Side-chain choices for a minibinder against a DUF1934 domain

An exposed protein surface that mixes nonpolar and charged groups poses a chemical problem: a binder must cover the former without stranding the latter away from water. The site considered here, formed by strands and loops of a DUF1934 domain-containing protein from Alicyclobacillaceae, is such a surface. Every structure and binding effect below comes from prediction rather than experiment.

Target sequence: MCATVTDAKRVPLRWERREFTDSGTVQHNVDCVEAATWTVKQGRHYLRYEEAEGGTFTTLCLDRQELTLVRHGEVTWNCAFRPGHETASTMHAHGLVFGVRVQTKSFEAEFNQEGGRLALSYRLWLNADSEEVQQEVLVIVMFGNFVNQST

Starting 69-residue helical minibinder: MTKSEYLNDLFDFIIDKIKDDLDSDLVPLAKRYFHSLSVKEKVEAIEGYVDYDEDEEAEYKLEQFKAQN

Each round mutates the template, meaning the best design so far, and is compared with it. Residues belong to the binder unless identified as the target's.

Round 1 tests I15F+D25R. In the first helix, I15 grazes target L96; in the second, D25 rests against target Q135 and the like-charged target E19. The variant scores below the template and has no reliable pose. Arginine should relieve the charge repulsion, so the added bulk at either position may be at fault.

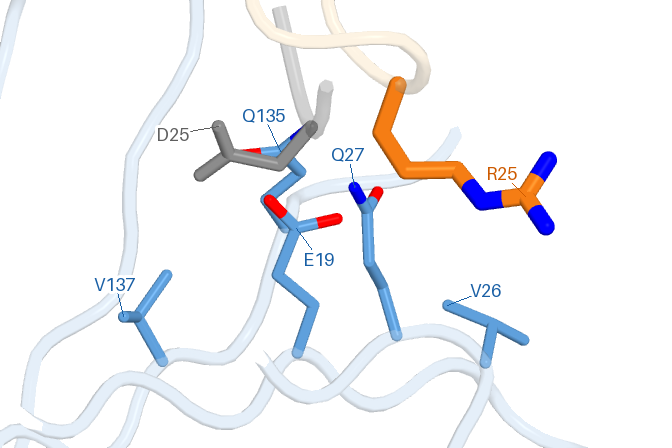
D25R beside target E19 and Q135, with the old side chain gray, the new one orange and target residues blue. These views use one predicted model apiece and draw its polar contacts as dashes; the text counts only contacts that most of the models share.

Round 2 makes D23S, replacing a loop aspartate that forms a salt bridge with target R71. The score is essentially unchanged, and the template stays. S23 only brushes target W77, but hydrogen bonds from the D21 backbone to target R71 and from S24 to target R17 may offset the lost bridge.

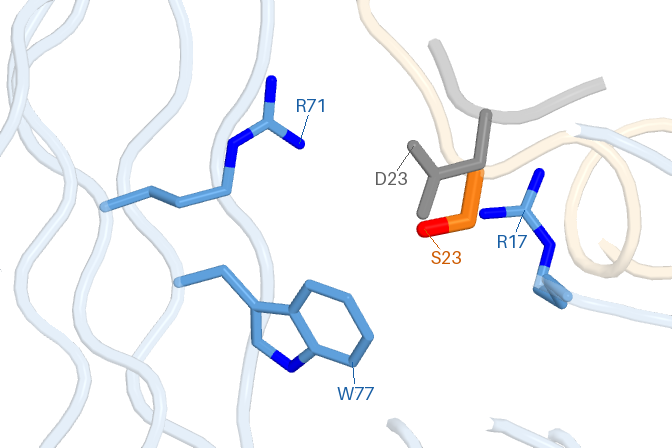
D23S near target R17, R71 and W77.

In round 3, F11W+Y33N alters two aromatics: F11 in the first helix lies on target L96 and F98, and Y33 in the second on target F98 and N127. The calculation strongly disfavors the pair and finds no dependable pose. Enlarging one ring and removing the other could each spoil the packing around target F98.

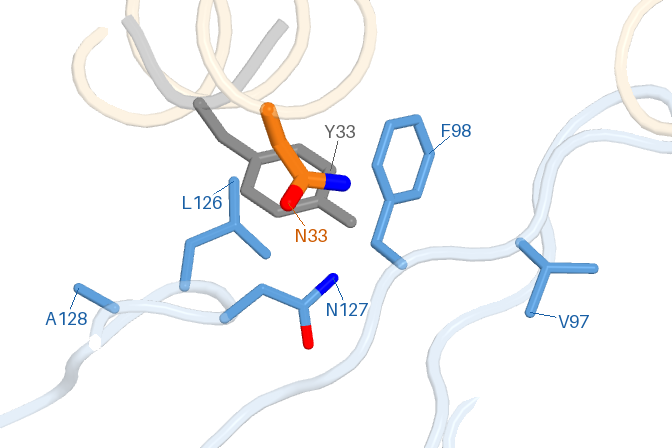
Y33N near target F98, L126 and N127.

Round 4 introduces L22T in the loop, where leucine only just reaches target M91 and A93. Binding is predicted to diminish sharply, with no credible pose. A shorter, more polar side chain probably leaves this nonpolar patch uncovered.

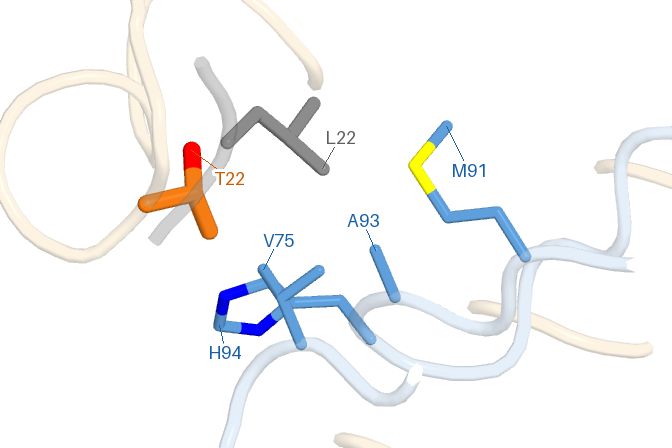
L22T near target V75, M91 and A93.

Round 5 applies L29Q+A30G to the second helix, where L29 contacts target L126 and V133, and A30 meets target F98. The variant is predicted to bind more weakly, and its placement is uncertain. Both mutations remove nonpolar surface, and glycine may also loosen the helix.

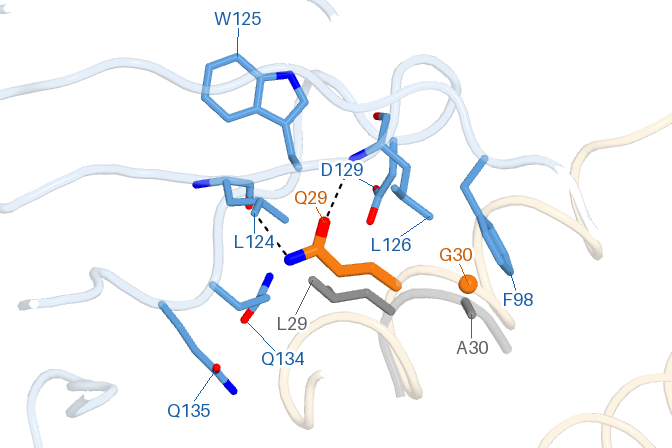
L29Q+A30G near target F98, L126 and Q134.

Round 6 combines L26I+Y52P. L26, in the second helix, sits on target M91 and L124; Y52, in the third, lies against target H94 and G95. The result scores far below the template and lacks a trustworthy pose. Proline removes a ring and can break a helix, although isoleucine's branching may also matter.

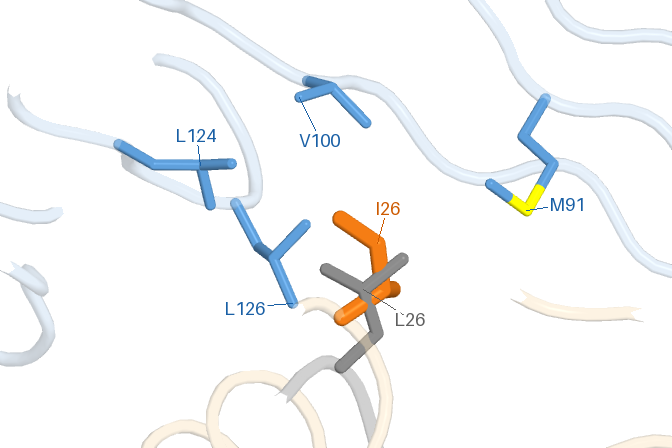
L26I near target M91, L124 and L126.

Round 7 pairs the same substitution at 52 differently, as Y49F+Y52P. Both third-helix tyrosines contact target H94, and Y49 also reaches target L96. The calculation heavily disfavors this variant, leaving its pose unresolved. Suspicion falls on the recurring proline, though it is never tested alone.

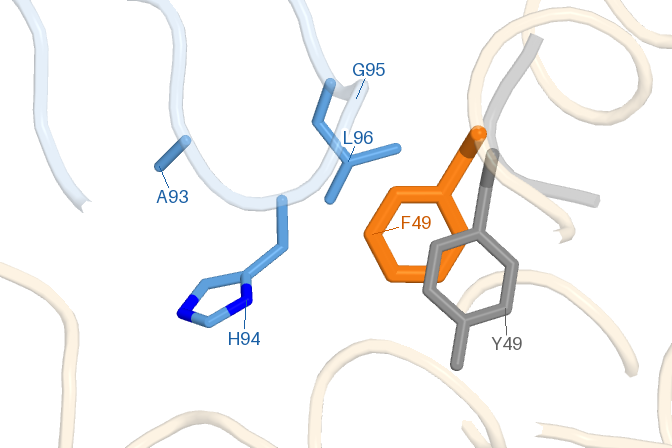
Y49F beside target H94 and L96.

Round 8 tries A30P+Y49F, changing the alanine on target F98 and the tyrosine on target H94 and L96. Predicted binding is much weaker, and no firm pose emerges. A mid-helix proline is the likelier cause, so the value of the Y49 hydroxyl remains unknown.

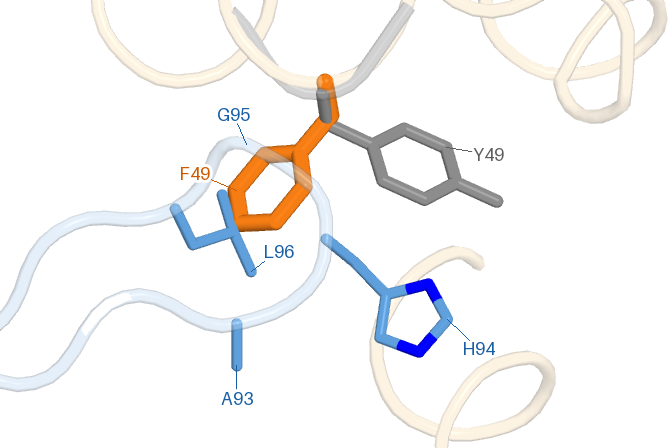
Y49F overlaid on the template's pose, beside target H94 and L96.

Round 9 makes D25G, removing the side chain that lies against target E19 and Q135. This is predicted to boost binding, and the variant becomes the template. The G25 backbone hydrogen-bonds to target Q135, while L26 loses contact with target L124. Glycine probably relieves repulsion and lets the helix approach closely, which a bulky arginine would not allow.

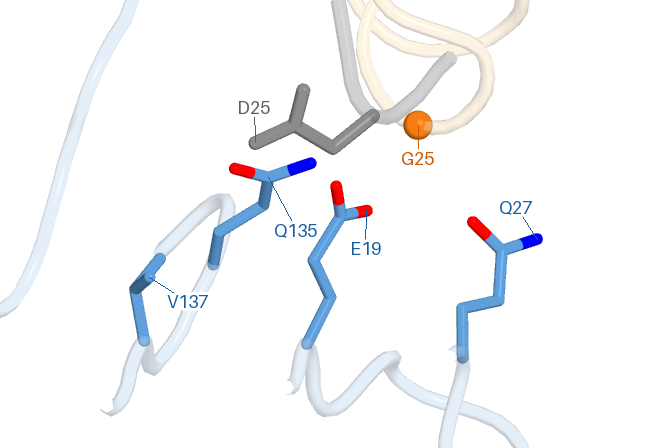
D25G beside target E19 and Q135.

Round 10 tests S24N+L26F in the second helix, where S24 hydrogen-bonds to target Q27 and L26 contacts target M91. The variant scores level with the template and is set aside. F26 spans target M91, F98 and L126, and Y33 gains target L126, but N24 scarcely reaches target Q27. Extra packing may balance the lost hydrogen bond.

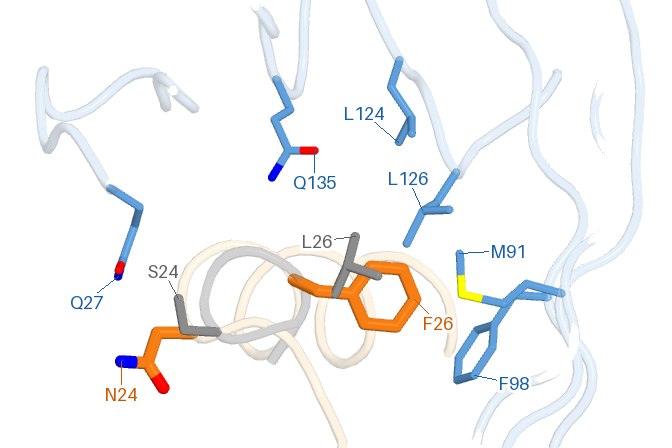
S24N+L26F near target Q27, M91, F98 and L126.

Round 11 introduces D21T+D23K. D21, in the first helix, hydrogen-bonds to target H94 and presses against both it and the like-charged target E74; D23 now only skims target R17 and R71. The calculation is indifferent, so the template remains. T21 keeps the hydrogen bond, K23 meets target E53 and forms a salt bridge with target E51, and Y33 gains target L126. These contacts do not explain the flat result, though exposed salt bridges often contribute little.

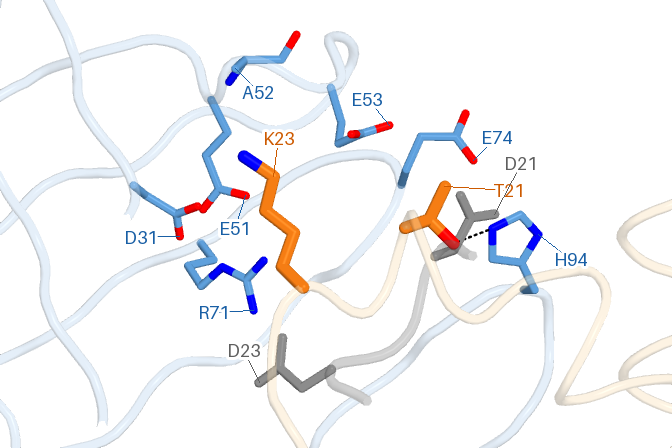
D21T+D23K near target E51, E53, E74 and H94.

In round 12, F11R+I18M changes first-helix residues that rest on target L96 and H94, respectively. The score falls far below the template's, with no reliable pose. Placing a charge against a leucine is plausibly costly, but the methionine's share is unknown.

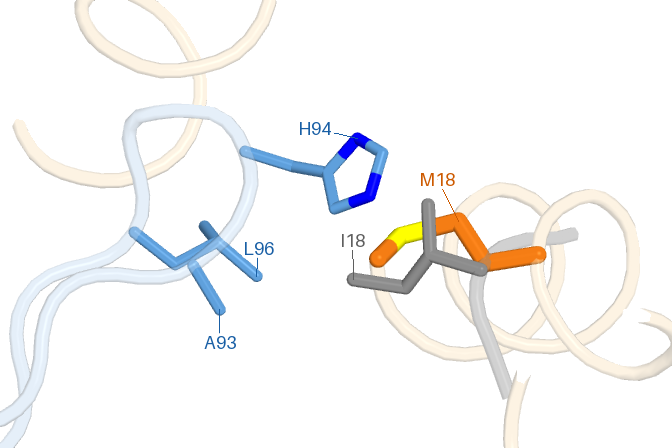
I18M overlaid on the template's pose, near target A93, H94 and L96.

Round 13 applies I18L+L26N to the isoleucine on target H94 and the leucine on target M91. The pair is predicted to diminish binding greatly and cannot be placed with confidence. A polar amide seems ill suited to the nonpolar surroundings of position 26, although losing the shape of I18 may contribute.

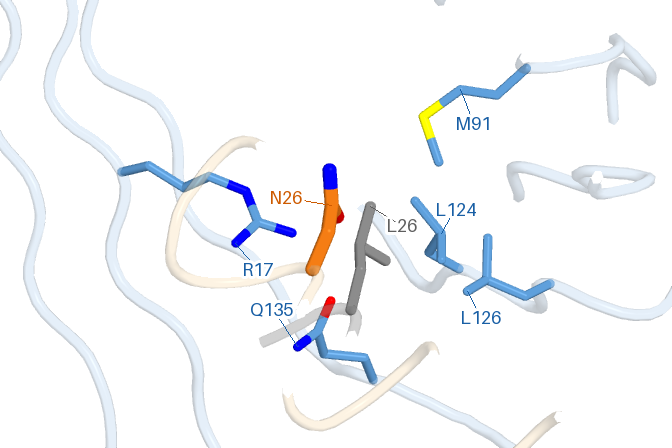
L26N near target M91, L124 and L126.

Round 14 combines D23S+A30M. D23 has only glancing contact with target R17 and R71, while A30 touches target F98. The calculation favors the variant, which becomes the template. S23 hydrogen-bonds to target E19, and M30 lays a longer nonpolar chain on target F98. Since D23S alone was neutral, methionine may supply the gain, but that earlier test preceded D25G and does not settle the question.

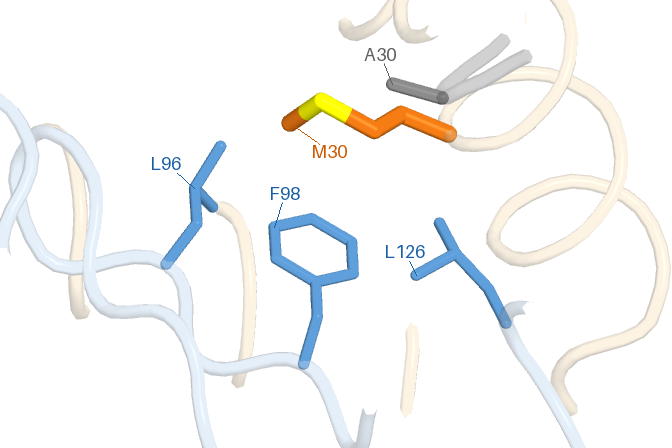
A30M near target L96, F98 and L126.

Round 15 makes D53F in the third helix, where aspartate lies against target H94 and hydrogen-bonds to it. The variant is predicted to bind far more weakly and has no credible pose. Phenylalanine cannot preserve that hydrogen bond, and its ring may crowd the histidine.

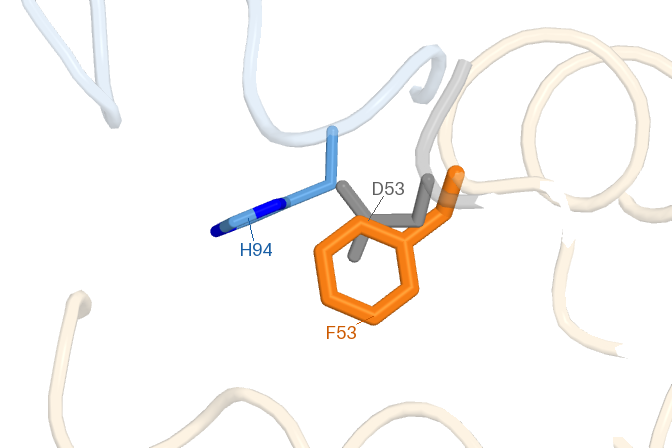
D53F beside target H94.

Round 16 tests L22F+L26M. L22 lightly touches target V75 and A93, and L26 contacts target M91 and L126. The variant scores above the template and replaces it. F22 now covers target V75, M91 and A93, M26 keeps the leucine's partners, and F11 regains contact with target F98. Fuller coverage at 22 would fit the earlier loss with threonine, though the two mutations are not separated.

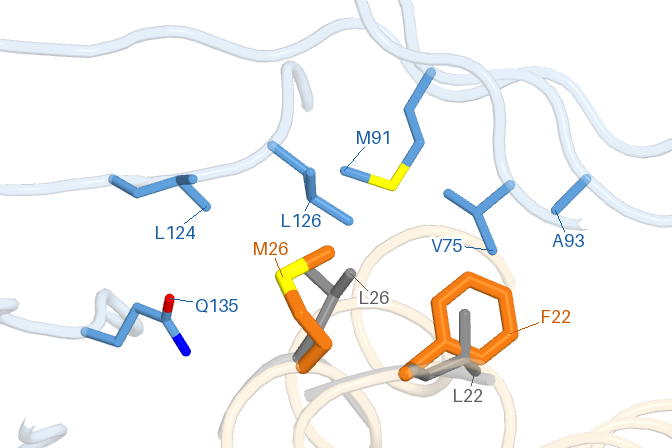
L22F+L26M near target V75, M91, A93 and L126.

Round 17 tries D53E+E54G. D53 hydrogen-bonds to target H94, whereas the loop residue E54 has no lasting target contact. Predicted binding is about the same, and the template is kept. E53 preserves the hydrogen bond and packing, and G54 makes no steady contact, suggesting that the carboxylate at 53 matters more than its reach.

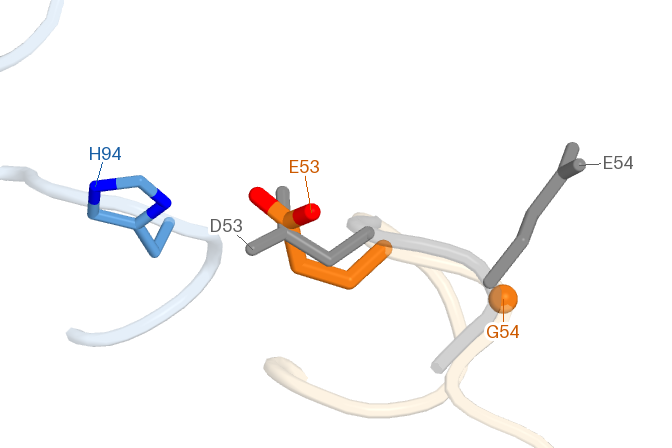
D53E+E54G near target H94.

The best design is that of round 16, carrying L22F+D23S+D25G+L26M+A30M. It scores far above the starting design, and its interface is predicted with confidence.

Final sequence: MTKSEYLNDLFDFIIDKIKDDFSSGMVPLMKRYFHSLSVKEKVEAIEGYVDYDEDEEAEYKLEQFKAQN

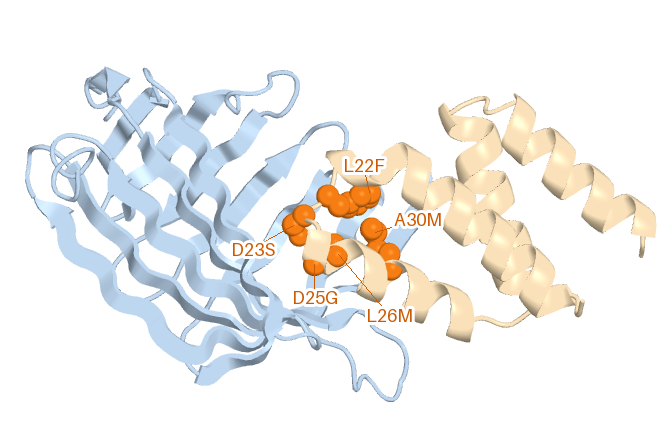
The final complex, with the target pale blue, the binder pale orange and side chains that differ from the start as orange spheres.

The predictions favor broad nonpolar coverage of this target. F22 and M26 cover the patch around target M91, while F11, L29, M30 and Y33 cover target L96, F98, L126 and V133 between them. Target H94 is surrounded by I18, Y49 and Y52, with hydrogen bonds from D21 and D53; threonine appears acceptable at 21 and glutamate at 53. Near target E19, Q27 and Q135, the preferred design uses small residues: serines at 23 and 24, and glycine at 25, whose backbone makes the hydrogen bonds.

The calculations argue most directly against threonine at 22, aspartate at 25 and phenylalanine at 53. Paired mutations also suggest, less firmly, avoiding helical prolines, a bulky residue at 25, and polar or charged replacements at 11, 26, 29 and 33.